# Substitutions in a minibinder against phosphohistidine phosphatase SixA

The target was phosphohistidine phosphatase SixA from Gammaproteobacteria.

Target sequence: MNQLFLLRHAKSSWASNHLSDFDRPLNNRGRRNAMDLGESFFEKKLKIDHVLCSPSARTKETFDIIQSISNFALDHKFIDSIYHSSVGNLIEILSQINLETTSVMIIGHNPSMHLMTELLVNQTIDKFPTCALAQIKIVDSWDKLRKHQNKLINFRKPKK

Starting minibinder sequence: MEKIERDDNIYQYDKIIVRKEPERNRIMIVYRKSPVYVSIEVENFEKFKNAVEEGLSDEELIKLFSKYFALEEEDLKIFLKVFRFLLKILQ

Predicted structure:
Amino acid sequence: MNQLFLLRHAKSSWASNHLSDFDRPLNNRGRRNAMDLGESFFEKKLKIDHVLCSPSARTKETFDIIQSISNFALDHKFIDSIYHSSVGNLIEILSQINLETTSVMIIGHNPSMHLMTELLVNQTIDKFPTCALAQIKIVDSWDKLRKHQNKLINFRKPKK
Amino acid sequence: MEKIERDDNIYQYDKIIVRKEPERNRIMIVYRKSPVYVSIEVENFEKFKNAVEEGLSDEELIKLFSKYFALEEEDLKIFLKVFRFLLKILQ
């Protein structure tokens, strides 16, 4: 029973004009939201076989905070092409995963987190805010991801 | 203060979570219910420890920390308190 988790990075700072988009850090609300998610993972004893994360500052910091609280990722990789990724590229990345893998998380950016979720499940998601997490049950294998046939098990938004 | 082992390499002291990353010689510190999160290379941890032991003022220590962490001054003050506490209990 394969599960895909799609996590949009936590809220980033707009405070510094001299930082590139790649280097923008989380803001204080984003750090608190990531900490809350990390506590949720710890309480649920959630372990993810592979976490595939964009290498930007905000996605790395989101991952690092959650991992520091929960050890949720059994393995992780930073993959350059997840930054500014298309949905098609995300599907290609997943198609190359060991087929015995039972859980994968992608930590990335909108619009691809939002669009990927809607592509895989047959329902519209009104908003995919920062630090939101979609949990999807995959009905086939990682190399045969079906459009619109997978099940949204849970969609978690951060608390205000 | 009671030490709780949350998981492999993750230790909790009340609101403080410390994660050790031995393969990268890094220490991560989370102070819950605040935005304080830092990732520290072990050599910089020792530099900070030495600065505390040498008697640098809170203002001097906050200035030192600001070169390493993207935290506002108010949160650096919180981190300083956390760091002093950790030095006492990690002896």

All structures and binding outcomes described here were computed rather than measured.

## R6Y+D8E

R6Y+D8E was predicted to diminish binding sharply. In the starting design, R6 on the binder's first strand formed a salt bridge with target E39, lay against F42 and hydrogen-bonded to the backbone of I69. Binder D8, in the following loop, made a backbone hydrogen bond to target N71. The variant could not be placed reliably on the target. Tyrosine cannot replace arginine's charge, but this pair alone could not show which substitution was responsible.

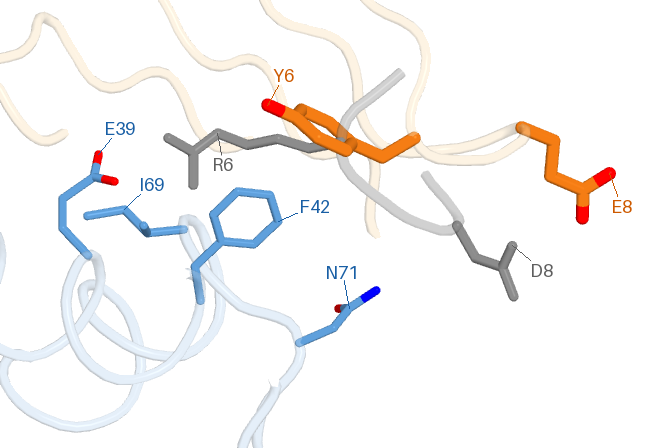
R6Y+D8E overlaid on the parent's pose, with old side chains in gray, new ones in orange and target E39, F42, I69 and N71 in blue. The close-ups each come from a single predicted structure, whose polar contacts are dashed; only those that persist from model to model count as bonds in the text.

## I10L

Predicted affinity fell steeply with I10L. The isoleucine, on the binder's second strand, had rested against target S70 and N71, whereas the leucine variant had no dependable pose. The two residues are similar in size and hydrophobicity, so shape probably mattered: isoleucine branches at the beta carbon, which suits a strand and holds its bulk near the backbone.

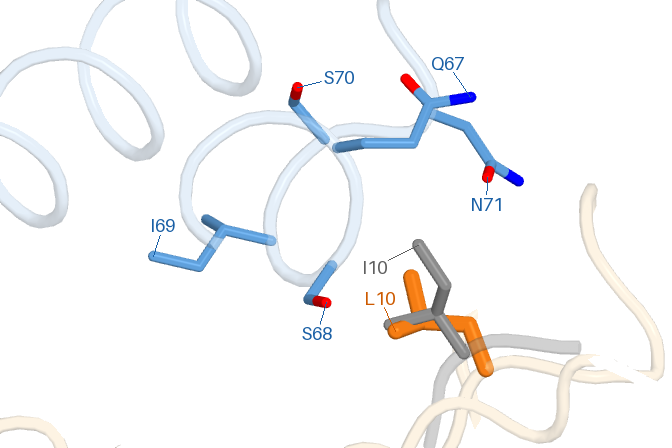
I10L overlaid on the parent's pose, beside target Q67 through N71.

## D75N

D75N was expected to enhance affinity. On the binder's third helix, D75 had only grazed target N28, but the asparagine hydrogen-bonded to it. An amide can both donate and accept hydrogen bonds, which plausibly made it a better partner for another amide. This variant became the parent sequence.

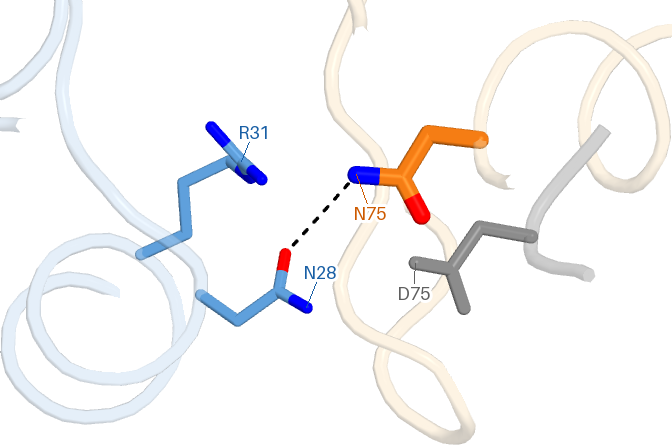
D75N with target N28 and R31.

## D8E

On its own, D8E left predicted affinity about the same, and it was not retained. Both residues hydrogen-bonded to target N71 through the binder's backbone, so a longer side chain had little to disturb. That made R6Y the likelier source of trouble in the earlier pair.

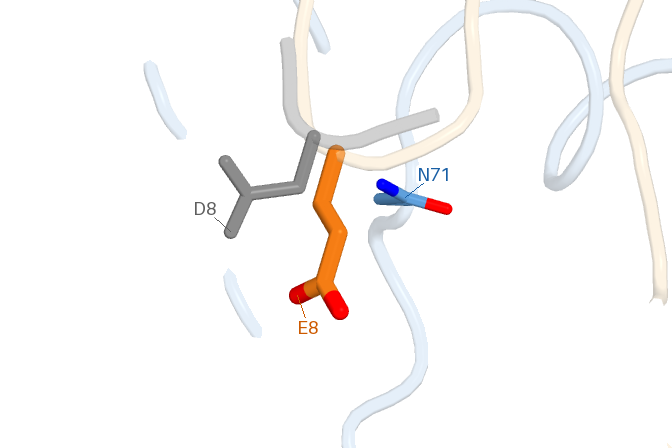
D8E with target N71.

## R19P

R19P was predicted to diminish binding severely. R19 had reached from the binder's third strand to lie along target Q67 and S68 and hydrogen-bond to N71. With proline, no convincing complex emerged. Proline lacks both arginine's reach and the backbone NH used in strand pairing, so it may have damaged the sheet as well as the contact.

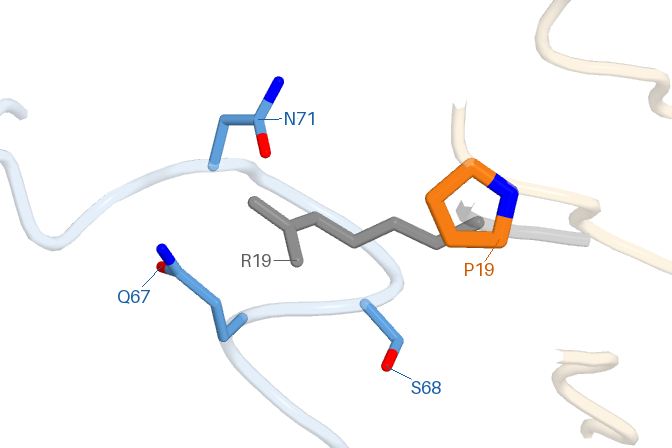
R19P overlaid on the parent's pose, near target Q67, S68 and N71.

## Y37Q

A large drop in predicted affinity followed Y37Q. In the parent, Y37 on the binder's fifth strand packed against E61, D64 and I65 of a target helix and hydrogen-bonded to D64. The glutamine variant's position on the target was uncertain. Glutamine can still form hydrogen bonds, so the broad aromatic surface was probably the greater loss.

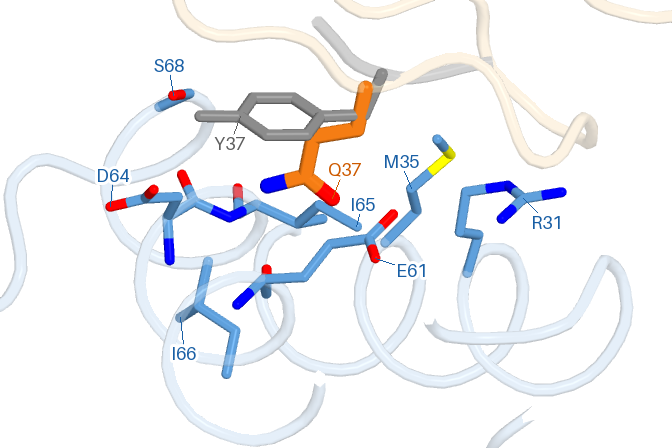
Y37Q overlaid on the parent's pose, with nearby target residues including E61, D64 and I65.

## R6F

R6F was expected to reduce affinity greatly, and it gave no reliable pose. A phenyl ring might in principle pack against target F42, but it could supply neither the salt bridge to E39 nor the hydrogen bond to the I69 backbone. The site appeared to need arginine's charged tip as well as its aliphatic stem.

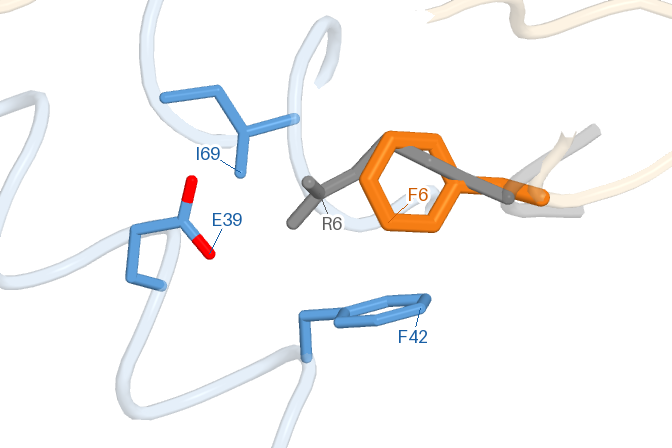
R6F overlaid on the parent's pose, with target E39, F42 and I69.

## R6D+D7L

For R6D+D7L, predicted affinity again fell a long way. In the parent, binder D7 formed a salt bridge with target K47 and touched N71, next to the R6 contacts. Leucine removed that charge, while aspartate at position 6 would have faced the like-charged E39. Either could have contributed, and the variant yielded no trustworthy pose to tell them apart.

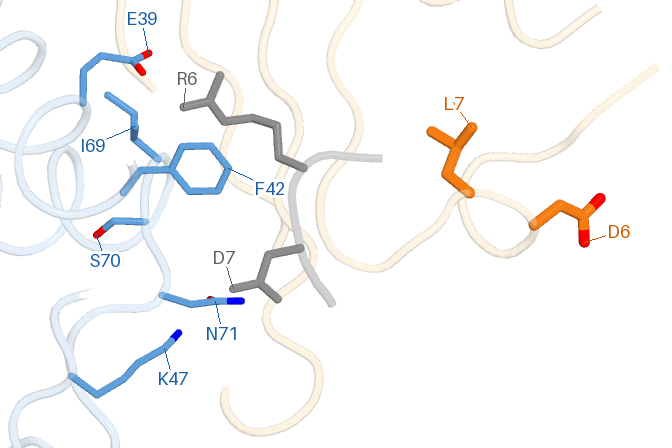
R6D+D7L overlaid on the parent's pose, with target residues including E39, F42, K47 and N71.

## I17L+I62L

I17L+I62L was expected to reduce affinity, though less drastically. On the binder's third strand, L17 packed against target I69 just as I17 had. Position 62, in the second helix, made no lasting target contact with either residue. Elsewhere, binder R32 lost its packing against target M35 and E39, and binder P35 lost a backbone hydrogen bond to target R31. The contacts at the substituted positions did not explain the decline.

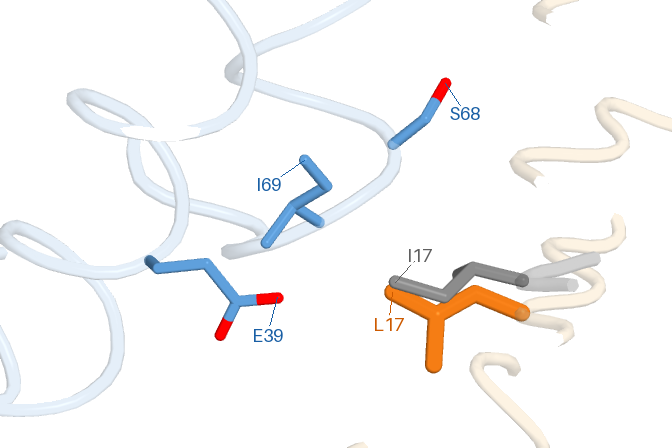
I17L with target E39, S68 and I69.

## I10Q

I10Q was predicted to diminish binding substantially. Glutamine exchanged the packing against target S70 and N71 for hydrogen bonds to the backbone of S68 and I69, and binder R19 gained one to the Q67 backbone. However, binder D7 lost its salt bridge to K47, D8 its bond to N71, and R32 its packing on target M35. Together with I10L, this suggested that isoleucine's particular shape helped seat the binder, and that new hydrogen bonds could not make up for it.

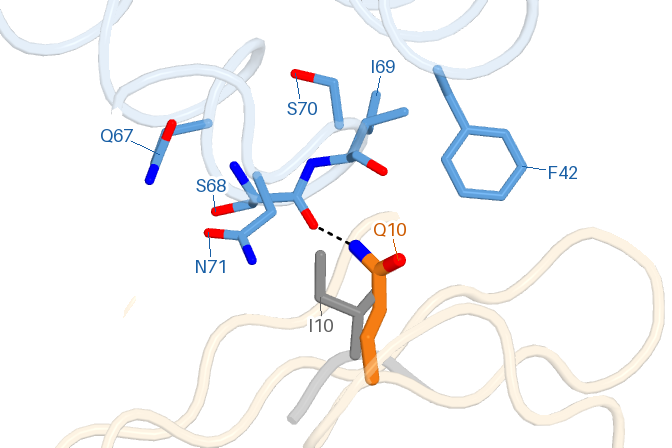
I10Q with target F42 and Q67 through N71.

## D7A+Y37F

Predicted affinity rose with D7A+Y37F, which became the parent sequence. Alanine still touched target N71 but gave up the salt bridge to K47. Phenylalanine kept the packing against E61, D64 and I65 without tyrosine's hydrogen bond to D64. Meanwhile, binder I10 gained contact with target S68, and binder R24 formed a salt bridge with D64. The backbone hydrogen bonds from binder D8 to N71 and from binder P35 to R31 disappeared.

Neither substitution was tried alone, so the gain belonged to the pair. The K47 salt bridge and the tyrosine hydroxyl were evidently dispensable in this combination, consistent with the ring being what Y37Q had lacked.

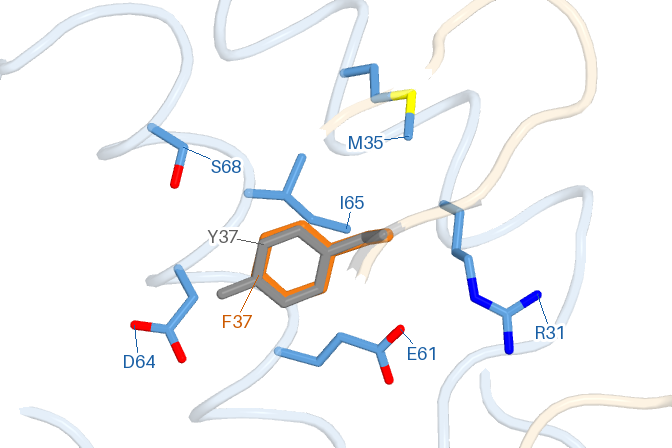
Y37F with target residues including E61, D64 and I65.

## R6Y

R6Y, now without D8E, was predicted to diminish binding heavily. Tyrosine kept the contact with target F42 but lost the E39 salt bridge and the hydrogen bond to the I69 backbone. Other contacts shifted too. Binder R19 paired with target D64, R24 met F78, and the A70 backbone bonded to R31. Binder I10, R32 and P35 lost packing against target S68, E39 and R31, respectively. Every replacement tried at position 6 had removed the positive charge, supporting the inference that arginine's polar contacts anchored the interface.

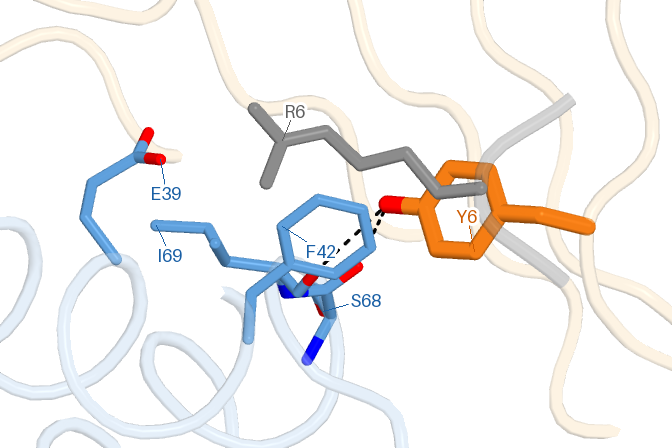
R6Y with target E39, F42, S68 and I69.

## E21N

Predicted affinity was essentially unchanged by E21N, and the parent was kept. E21, on the binder's third strand, had only brushed target H76, and asparagine made no persistent contact. Binder R19 gained a hydrogen bond to target S68, while binder R32 lost packing against E39 and binder P35 against target R31 and R32. Position 21 seemed peripheral.

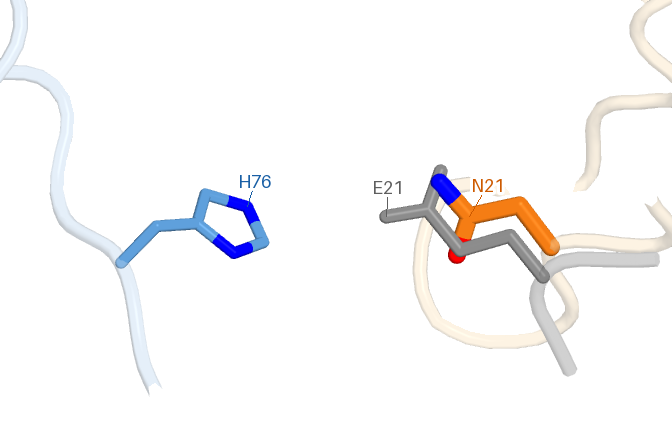
E21N with target H76.

## P35Q+F37I

P35Q+F37I was expected to reduce affinity by a wide margin. P35, in a binder loop, had nestled against target N28, R31, R32 and M35, and glutamine kept only R32 and M35. Isoleucine at position 37 retained I65 but contacted R31 and M35 in place of E61 and D64. Binder R19 gained a hydrogen bond to S68, but the salt bridge between binder R24 and D64 was lost, as was the packing of binder V30 on I69 and binder R32 on E39. A looser loop, the missing ring or both could have been responsible.

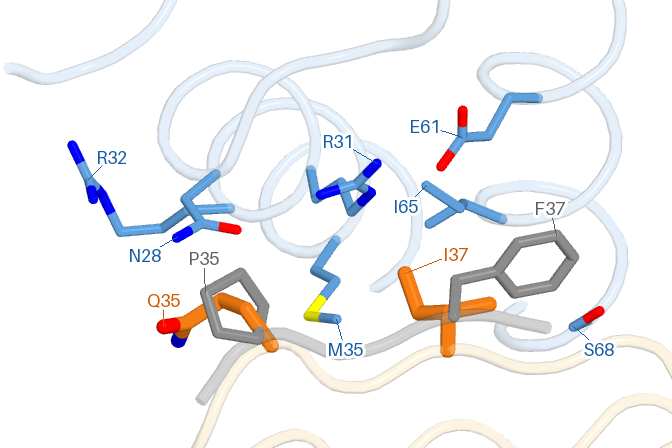
P35Q+F37I with target residues including N28, R31, R32, M35, E61 and I65.

## M28H

M28H was predicted to boost binding and was carried forward. On the binder's fourth strand, methionine had made only glancing contact with target D64 and S68. Histidine packed against D64, and binder R24 gained contact with target F78. A compact polar ring probably suited the acidic neighbor better than a flexible nonpolar chain, although no hydrogen bond or salt bridge from the histidine was seen.

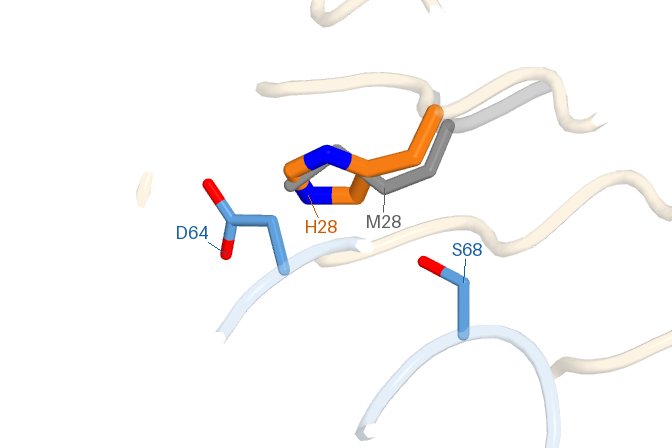
M28H with target D64 and S68.

## The final design and what the target favored

The best design overall combined D7A+M28H+Y37F+D75N. Its predicted affinity was far higher than that of the starting design, and its interface was modelled with confidence.

Final sequence: MEKIERADNIYQYDKIIVRKEPERNRIHIVYRKSPVFVSIEVENFEKFKNAVEEGLSDEELIKLFSKYFALEEENLKIFLKVFRFLLKILQ

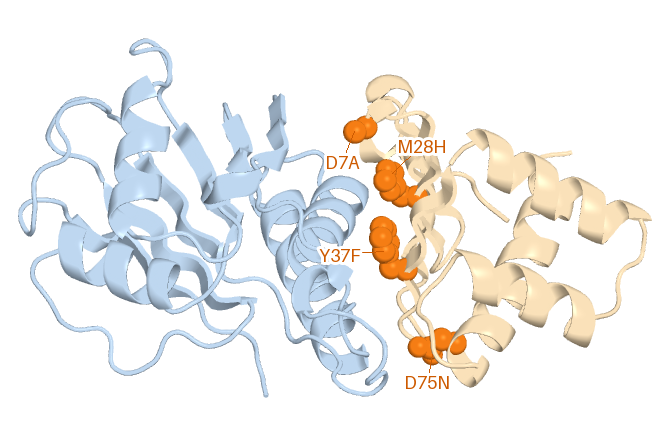
The final complex, with the target in pale blue, the binder in pale orange and the side chains that differ from the start as orange spheres.

The predictions favored arginine at binder position 6, spanning target E39, F42 and the I69 backbone, and isoleucine at position 10, against S68 and N71. Around target D64, they favored an aromatic ring at binder position 37 and histidine at 28, with R19 and R24 supplying positive charge. Target N28 was better served by an amide than an acid at binder position 75.

The favored design also kept binder I17 and V30 on the hydrophobic patch formed by target I69 and M35, binder R32 paired with E39, and binder P35 against the helix running through N28 to M35. These residues were never varied individually. Positions 8 and 21 tolerated the substitutions tried, although E21 ended up near the like-charged target D64, and position 7 could be alanine alongside F37.

The predictions argued against removing the charge at position 6, reshaping I10 even to leucine, putting proline into the strand at 19, or giving up the ring at 37.